# Mutating a minibinder against a DUF1579 protein

The target is a DUF1579 domain-containing protein from Flavobacteriaceae.

Target sequence: MINTKIRMEIIEEMKPLMLFKGMWNVQGKNLPGAPIDANQPLHGTQNVTILGNNFLVAHWNYKFVDNEHFGISIIGTDNDSSQPKLHLFDNGGSYRAYDLKIEGNLWTITGETERSTMVFDKEGNTYKEHWEIKLDGKWNPLCERYGTKETVTNKENTI

Starting binder sequence: MRRRFKSLRAILRGAKEVFRAVGKNPRRAYREFLALVKKRGDPDAYRFVRRNPDAIIFLLFFA

Folding the sequences together gives this model.
Amino acid sequence: MINTKIRMEIIEEMKPLMLFKGMWNVQGKNLPGAPIDANQPLHGTQNVTILGNNFLVAHWNYKFVDNEHFGISIIGTDNDSSQPKLHLFDNGGSYRAYDLKIEGNLWTITGETERSTMVFDKEGNTYKEHWEIKLDGKWNPLCERYGTKETVTNKENTI
Amino acid sequence: MRRRFKSLRAILRGAKEVFRAVGKNPRRAYREFLALVKKRGDPDAYRFVRRNPDAIIFLLFFA
């Protein structure tokens, strides 16, 4: 049977992810604990949009004092799995995959050598990330990031 | 522990700019970075990088 009408309804597993949809301004800083410069600030943006019914796509660009890191993340649950994932592709040609655990406004993002908690406010207008990195088998602080969503009609009129 | 990170931080900062700009394969970037650290003559930094390959790869491309 061929269904000629495609419904644009997000799947149930994507509903808690919708807090992240939108345009974000991001501030952040490195923490002491890894061989990086502590308190080094970062500033950037994320544009988070929907891909079909299953995924968010985040286009992000972060500026550090002496470099720039930009790329995309694809976030969600494919039709063959019940495990939400975050797939990251960046301007350094790297790929990383993380498991997501979503408990309301708390996201736990877990990879083999990096992990994060991401906490949204109730309205989905701000979030805080706390990242850690595994060194010599022990988790060490890496950075914090703070997102603020653009929620007003001050967006540029794109043509 | 913190003292060895000072030399490694300076080397890592320079290497991140180069490796990100040229889009090197992560494992190749790690091996080149490891060789760079060995050449600088800091044996504690060398051993640390050797013990933590995945974390160093991340730091080369993320922070």
């Amino acid at each position: 049977m061929i269904n000629t009408k495609i419904r644009m309804e997000i799947i149930e597993e994507m509903k808690p992810l919708m807090l992240f949809k939108g345009m974000w301004n991001v501030q952040g800083k490195n923490l002491p604990g890894a061989p990086i410069d502590a308190n080094q600030p970062l500033h950037g943006t994320q544009n988070v949009t929907i891909l079909g019914n299953n995924f968010l796509v985040a286009h992000w660009n972060y500026k550090f004092v002496d470099n720039e890191h930009f790329g995309i993340s694809i976030i969600g649950t494919d039709n063959d799995s019940s495990q939400p994932k975050l797939h990251l592709f960046d301007n350094g040609g790297s790929y990383r995959a993380y498991d997501l655990k979503i408990e309301g406004n708390l996201w736990t993002i877990t990879g083999e050598t990096e992990r994060s908690t991401m906490v949204f406010d109730k309205e989905g207008n701000t979030y805080k990330e706390h990242w850690e990195i595994k060194l010599d088998g022990k988790w060490n602080p890496l950075c914090e990031r703070y997102g603020t969503k653009e929620t007003v009609t001050n967006k540029e009129n794109t043509i | 522990m913190r003292r060895r990170f000072k030399s490694l931080r300076a080397i890592l900062r320079g290497a991140k700019e180069v490796f990100r700009a040229v889009g090197k394969n992560p494992r190749r970037a790690y091996r080149e970075f490891l060789a760079l650290v060995k050449k600088r003559g800091d044996p504690d930094a060398y051993r640390f990088v050797r013990r933590n390959p995945d974390a160093i790869i991340f730091l080369l491309f993320f922070a």

All structures and outcomes here are computed rather than measured, so they are plausible but unconfirmed.

## 1. Arg51 to Lys

Can Lys replace binder Arg51, which forms a salt bridge from helix 3 to target Asp136? The variant is predicted to bind worse, and the starting design remains the parent for the next mutation. Lys keeps the charge, but with no reliable binding position, the contacts cannot explain the loss.

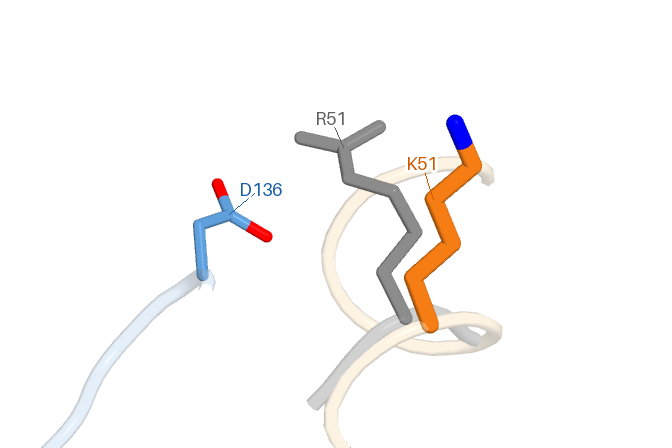
Arg51 to Lys, overlaid on the parent's pose near target Asp136, with the old side chain gray, the new orange and the target blue. Dashes in these pictures mark polar contacts in a single prediction; only those that persist from model to model count as bonds in the text.

## 2. Arg51 to Pro, Ala55 to Asn

What if that same Arg51 becomes Pro, while Ala55, resting against target Ile133, becomes Asn? Predicted affinity falls sharply, and no dependable complex emerges. Proline may distort helix 3, and polar Asn may suit a hydrophobic neighbor poorly; either could be responsible.

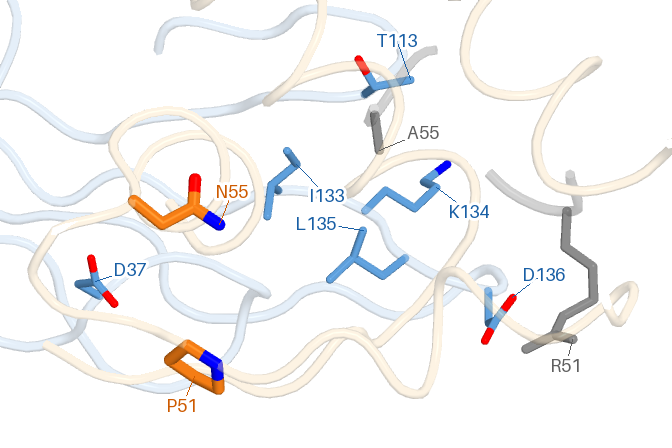
Arg51 to Pro and Ala55 to Asn, overlaid on the parent's pose near target Ile133, Leu135 and Asp136.

## 3. Phe61 to Ser

Phe61, in binder helix 4, lies against target Gly92. What happens when it shrinks to Ser? The mutation is predicted to boost binding greatly, and this variant becomes the parent.

Ser61 touches target His69, and its backbone hydrogen-bonds to target Asn67. Elsewhere, binder Arg9 gains hydrogen bonds to the target backbone at Pro32 and Ala34, while binder Arg51 loses its salt bridge. Such scattered changes suggest that removing the bulky ring lets the whole binder settle differently.

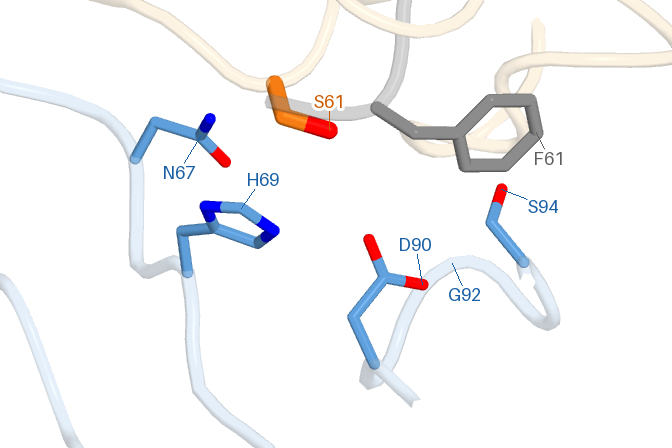
Phe61 to Ser, with target Asn67, His69 and Gly92.

## 4. Ala55 to Glu, Phe58 to Pro, Leu60 to Ile

Along binder helix 4, Ala55 meets target Ile133, Phe58 meets target Arg96, Glu114 and Leu142, and Leu60 grazes target Asn67. How do Glu, Pro and Ile fare in their respective places? The variant is predicted to bind far worse and cannot be placed reliably. Proline probably disrupts the helix as well as removing a ring, and Glu may press a charge against a nonpolar surface.

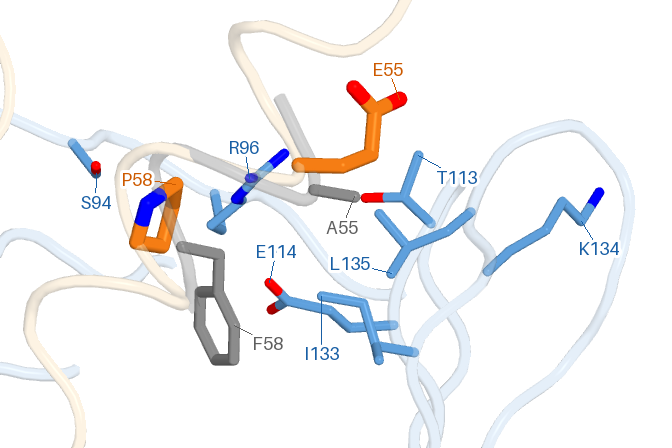
Ala55 to Glu and Phe58 to Pro, with target Arg96, Glu114 and Ile133.

## 5. Leu59 to Arg, Phe62 to Tyr, Ala63 to Gln

Binder Leu59 touches target Pro35, Ile36 and Ile133; Phe62 touches target Ile36, Leu142, Cys143 and Arg145; Ala63 touches target Gln40 and Phe64. What comes of making them Arg, Tyr and Gln? Predicted affinity falls steeply, leaving the binding arrangement uncertain. A charged Arg59 among hydrophobic neighbors is a plausible cause, although it is not tested alone.

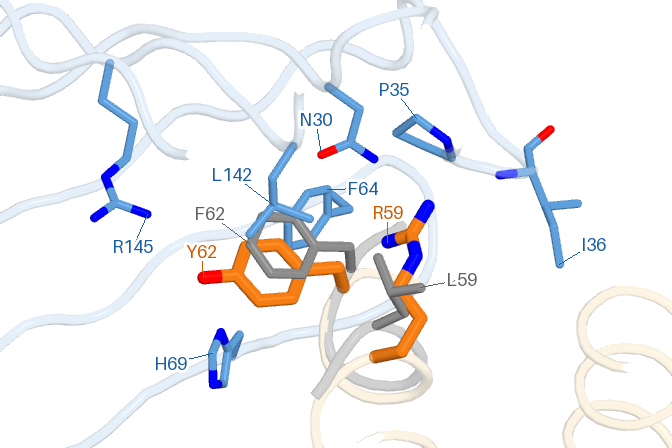
Leu59 to Arg and Phe62 to Tyr, with target Pro35, Ile36 and Leu142.

## 6. Phe62 to Ile

Suppose only binder Phe62 changes, offering that same patch an Ile. What follows? Predicted affinity holds about steady, and the parent stays. Ile62 keeps only the contact with target Leu142, while binder Phe19 and the backbone of Ala63 engage target Asn67. Those gains may offset the smaller side chain.

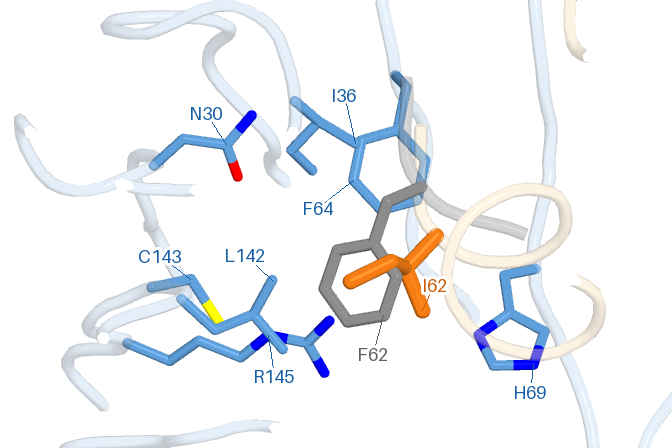
Phe62 to Ile, with target Ile36, Leu142, Cys143 and Arg145.

## 7. Leu12 to Phe, Asp54 to Glu

Binder Leu12, in helix 1, rests on target Pro35, and the backbone of binder Asp54 hydrogen-bonds to target Arg96. What do the larger Phe and Glu do here? Predicted affinity rises, and both mutations enter the parent.

Phe12 lies against target Ile36. Glu54 keeps the backbone bond and adds a salt bridge to Arg96, presumably because its extra carbon brings the carboxylate within reach. Binder Leu8 and Leu59 ease away from target Pro35, with Leu59 gaining target Leu142. Either mutation, or both, could supply the benefit.

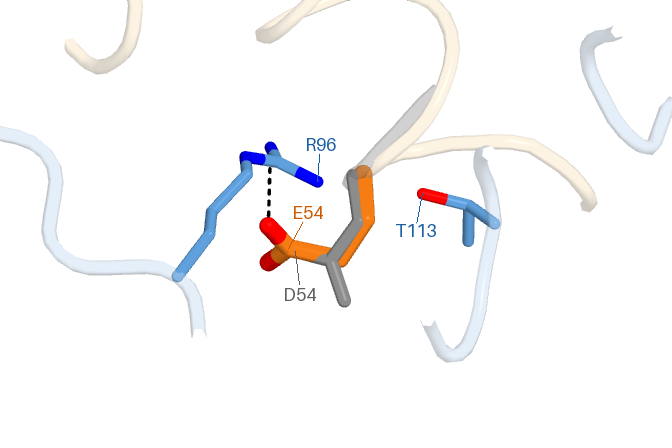
Asp54 to Glu, with target Arg96 and Thr113.

## 8. Arg13 to Tyr, Ala55 to Ser, Ala63 to Asp

Binder Arg13 forms a salt bridge with target Asp37, Ala55 sits on target Ile133, and Ala63 skims several target residues, including Asp66. What if they become Tyr, Ser and Asp? Together they are predicted to diminish binding severely, and no trustworthy pose results. Removing a positive charge and adding a negative one near target acids may hurt, as may a hydroxyl beside Ile133.

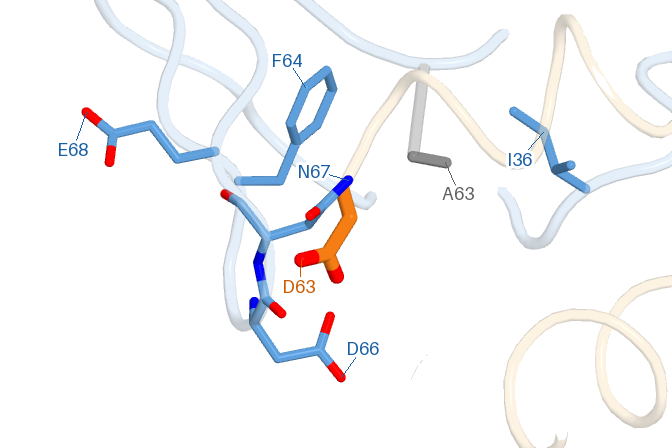
Ala63 to Asp, overlaid on the parent's pose near target Phe64, Asp66 and Glu68.

## 9. Glu17 to Lys, Val37 to Leu

Neither Glu17 in binder helix 1 nor Val37 in helix 2 consistently touches the target. Does changing them to Lys and Leu matter? The variant is predicted to bind about as well as the parent and is set aside. The new residues also make no lasting contact, which probably explains the result.

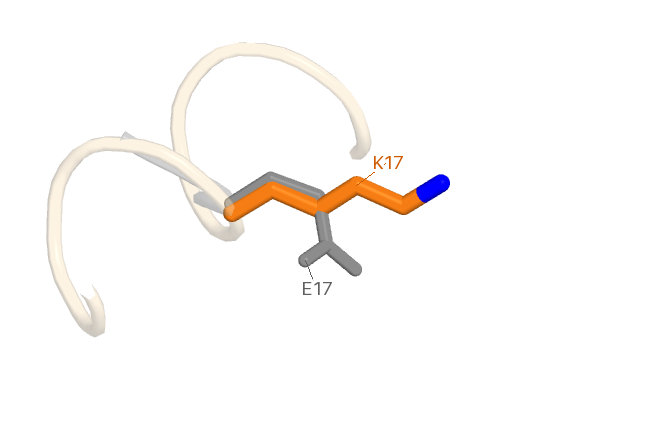
Glu17 to Lys, with no target residue near enough to draw.

## 10. Phe12 to Trp, Arg51 to Lys

Binder Phe12 contacts target Ile36, and Arg51 now only brushes target Asp136. How do Trp12 and Lys51 compare? The pair is predicted to diminish binding.

Trp12 covers both target Pro35 and Ile36, and binder Lys51 and Lys16 form salt bridges with target Asp136 and Asp37, respectively. However, binder Arg9 loses its hold on target Pro32, Ala34 and Pro35. The larger ring may disturb the fit along this loop, though Lys51 was also unfavorable alone. New contacts need not add up to a predicted gain.

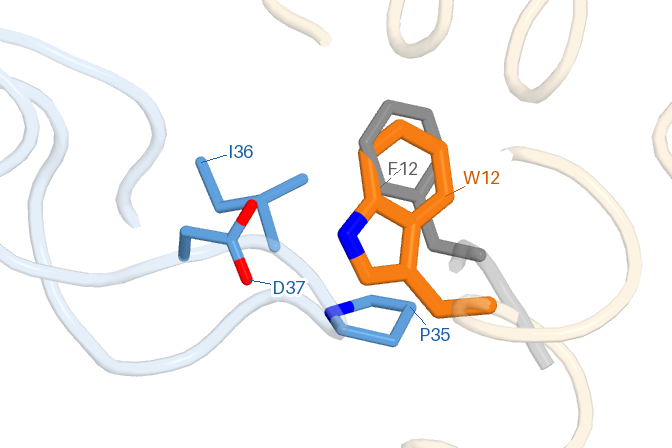
Phe12 to Trp, with target Pro35, Ile36 and Asp37.

## 11. Arg9 to Phe, Arg51 to His

Binder Arg9 hydrogen-bonds to the target backbone at Pro32, Ala34 and Ile36, and lies along Pro35 through Asp37. Can Phe take over, with His replacing the lightly engaged Arg51? Predicted affinity falls. Phe9 still touches target Ile36 and Asp37, but its ring cannot donate hydrogen bonds, a likely cost. Binder Arg13 also loses its salt bridge. His51 stays marginal, while binder Arg47 pairs with target Asp136.

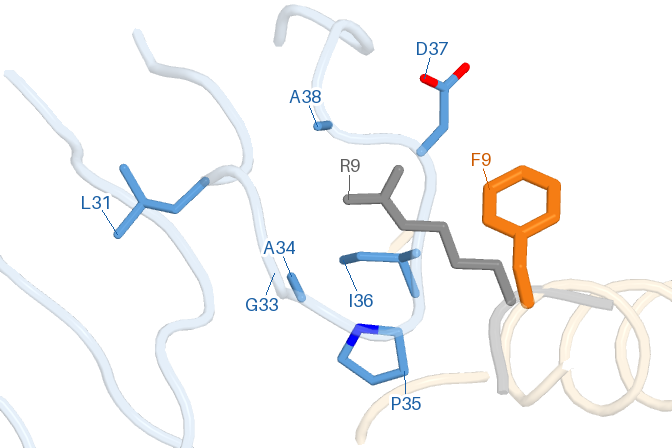
Arg9 to Phe, with target Ala34, Pro35, Ile36 and Asp37.

## 12. Arg13 to Met

What happens if binder Arg13, the partner of target Asp37, becomes uncharged Met? This variant is predicted to bind worse. Met13 finds no stable contact, and binder Arg9 takes up a salt bridge with Asp37 while releasing target Pro32, Ala34 and Pro35. As the only mutation, it suggests that the positive charge at position 13 is useful.

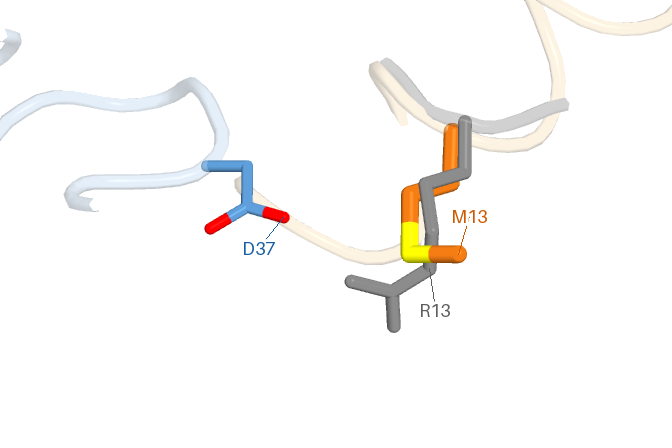
Arg13 to Met, with target Asp37.

## 13. Arg9 to Glu, Ile57 to Gln, Phe62 to Gln

Binder Arg9 grips the target's Pro35 loop, Ile57 grazes target Ser94 and Arg96, and Phe62 meets target Leu142, Cys143 and Arg145. What of Glu at the first position and Gln at the others? Predicted affinity falls a long way, with no clear docking position. Glu9 may repel target Asp37, and Gln62 may sacrifice hydrophobic packing.

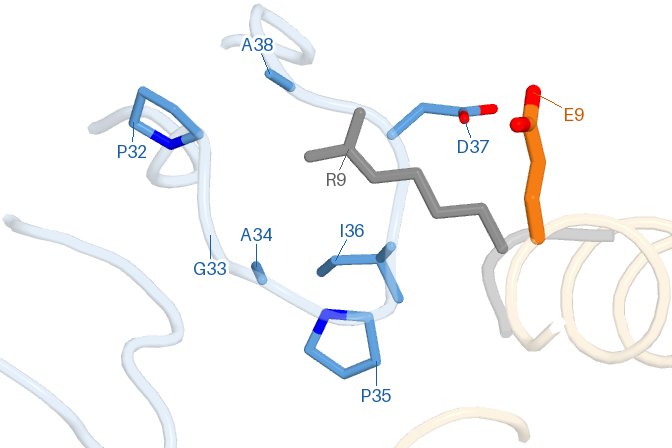
Arg9 to Glu, overlaid on the parent's pose near target Pro35, Ile36 and Asp37.

## 14. Ser7 to Thr, Arg9 to Lys, Phe62 to Tyr

Starting from those same contacts, what if binder Arg9 becomes Lys and Phe62 becomes Tyr, while Ser7, an unengaged loop residue, becomes Thr? Predicted binding is essentially unchanged, so the parent is retained.

Tyr62 hydrogen-bonds to target Asn30 and nestles among target Ile36, Phe64, Leu142 and Cys143. Lys9 touches target Pro35 and Ile36 without Arg's hydrogen bonds, and Thr7 stays unengaged. A gain at 62 may cancel a loss at 9.

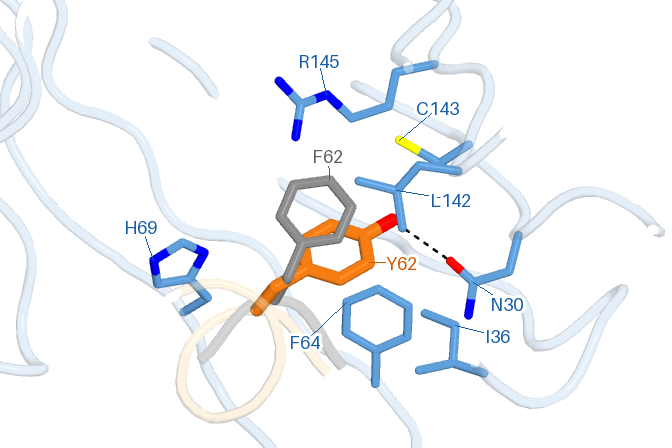
Phe62 to Tyr, with target Asn30, Ile36, Phe64 and Leu142.

## 15. Ala55 to Ile, Phe58 to Leu

Binder Ala55 faces target Ile133, and Phe58 lies across target Arg96 and Glu114. Can Ile55 and Leu58 redistribute that hydrophobic bulk? The variant is predicted to bind much worse, and its placement is unresolved. Shape seems to matter here: branched Ile may crowd a tight spot, while Leu lacks the flat face that Phe can lay against an arginine.

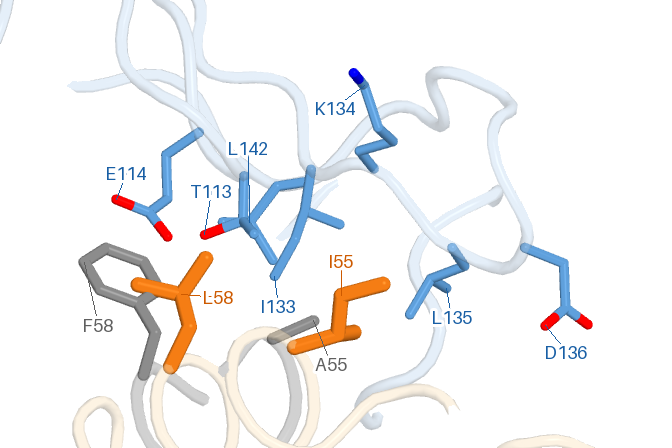
Ala55 to Ile and Phe58 to Leu, overlaid on the parent's pose near target Glu114, Ile133 and Leu135.

## 16. Arg9 to Phe, Pro26 to His

How does Phe fare in place of the loop-binding Arg9 when binder Pro26, touching target Gly92 from helix 2, also becomes His? The combination is predicted to diminish binding greatly. His26 keeps its contact and adds a hydrogen bond to the Gly92 backbone, while Phe9 rests on target Pro35 and Ile36. But Arg9's hydrogen bonds vanish, along with binder Arg13's salt bridge and binder Lys24's bond to the target Asp66 backbone. These losses probably outweigh the gains.

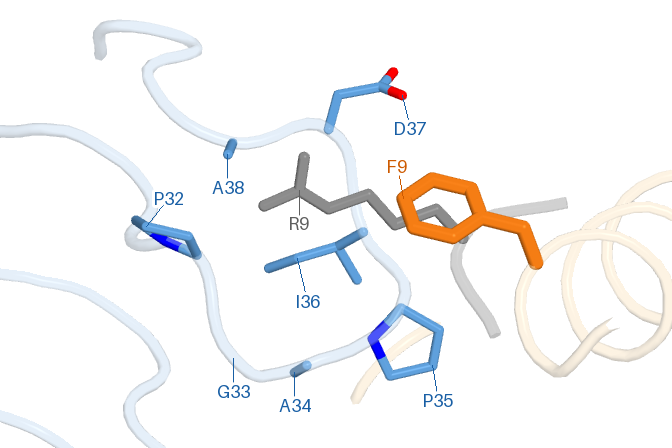
Arg9 to Phe, with target Pro32, Pro35, Ile36 and Asp37.

## 17. Arg9 to Asn, Lys16 to Ile

Could polar Asn stand in for binder Arg9 at the target loop, with Ile replacing binder Lys16, which skims target Asp66 and Asn67? Predicted affinity falls. Asn9 scarcely reaches target Ala34 and Pro35, Ile16 has no regular partner, and binder Arg13 again loses its salt bridge. Position 9 appears to need length or positive charge beyond mere polarity.

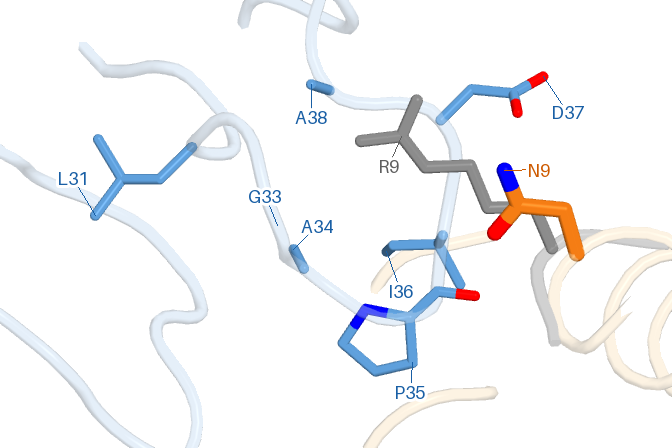
Arg9 to Asn, with target Ala34, Pro35 and Asp37.

## 18. Phe19 to Tyr

Binder Phe19, in helix 1, makes only glancing contact with target Asn67. What does Tyr's hydroxyl change? Predicted affinity stays roughly level, and the parent keeps Phe. Tyr19 is just as peripheral, so the hydroxyl apparently finds nothing useful on the target.

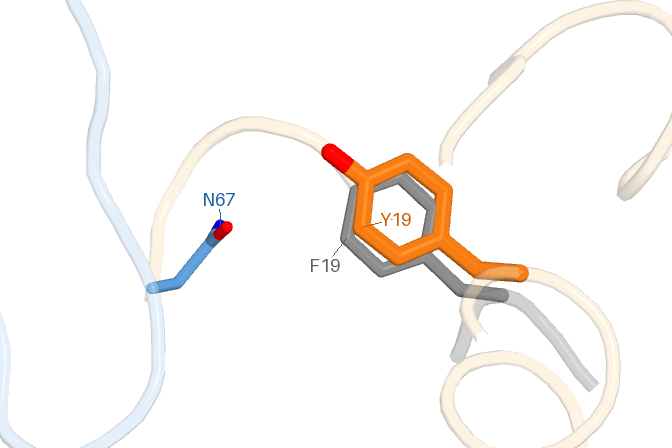
Phe19 to Tyr, with target Asn67.

## 19. Leu8 to Lys, Asp44 to Glu, Phe62 to Tyr

Binder Leu8 brushes target Pro35, Asp44 has no lasting target contact, and Phe62 meets target Leu142, Cys143 and Arg145. What do Lys, Glu and Tyr bring? The variant is predicted to bind better, and all three mutations are kept.

Lys8 and Glu44 remain peripheral. Tyr62 hydrogen-bonds to target Asn30, bonds through its backbone to target Asn67, and fits among target Ile36, Phe64, His69, Leu142 and Cys143. Binder Arg9 trades its bonds to target Pro32 and Ala34 for a salt bridge with Asp37. Tyr, offering both a ring and a hydroxyl, is the likeliest contributor, but it is never tested alone and brought no net gain in other combinations.

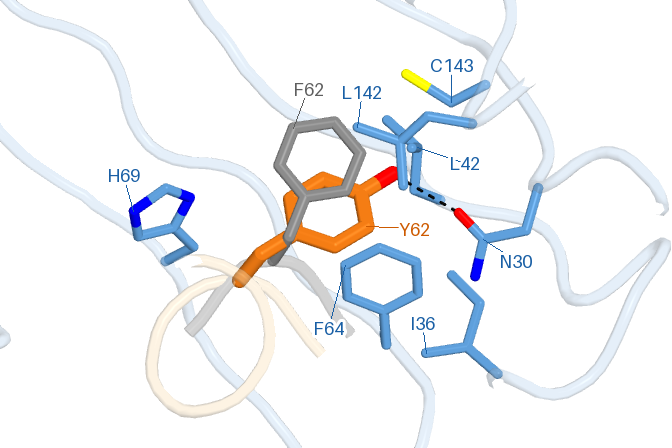
Phe62 to Tyr, with target Asn30, Phe64, His69 and Leu142.

## The resulting design

Variant 19 is the best overall and is predicted to bind far better than the start. It carries Leu8 to Lys, Leu12 to Phe, Asp44 to Glu, Asp54 to Glu, Phe61 to Ser and Phe62 to Tyr.

Final binder sequence: MRRRFKSKRAIFRGAKEVFRAVGKNPRRAYREFLALVKKRGDPEAYRFVRRNPEAIIFLLSYA

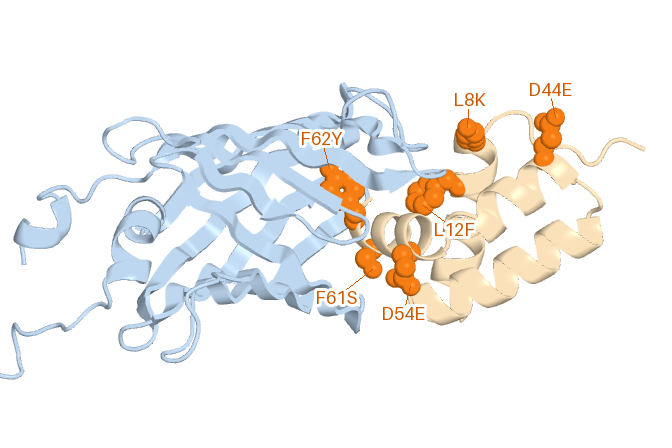
The final complex, with the target pale blue, the binder pale orange and the changed side chains as orange spheres.

## What does this target want?

The predictions favor a closely fitted helix 4: Glu54 reaching target Arg96, small Ala55 and hydrophobic Leu59 against target Ile133, and aromatic Phe58 across target Arg96 and Glu114. Small Ser61 is the only gain isolated by a single mutation. Position 62 tolerates Phe or Ile, while Tyr adds a hydrogen bond to target Asn30.

On helix 1, they favor long, positive Arg9 and Arg13 beside target Asp37, with Phe12 against target Pro35 and Ile36. Binder Phe48 and Asn52 also contact target Leu135, but neither is varied.

The predictions argue against uncharged or acidic residues at binder positions 9 and 13, and against Phe at 61. With less certainty, because the mutations came in groups, they also disfavor new prolines in helices, anything larger than Ala at 55, losing the ring at 58, and a charge at 59.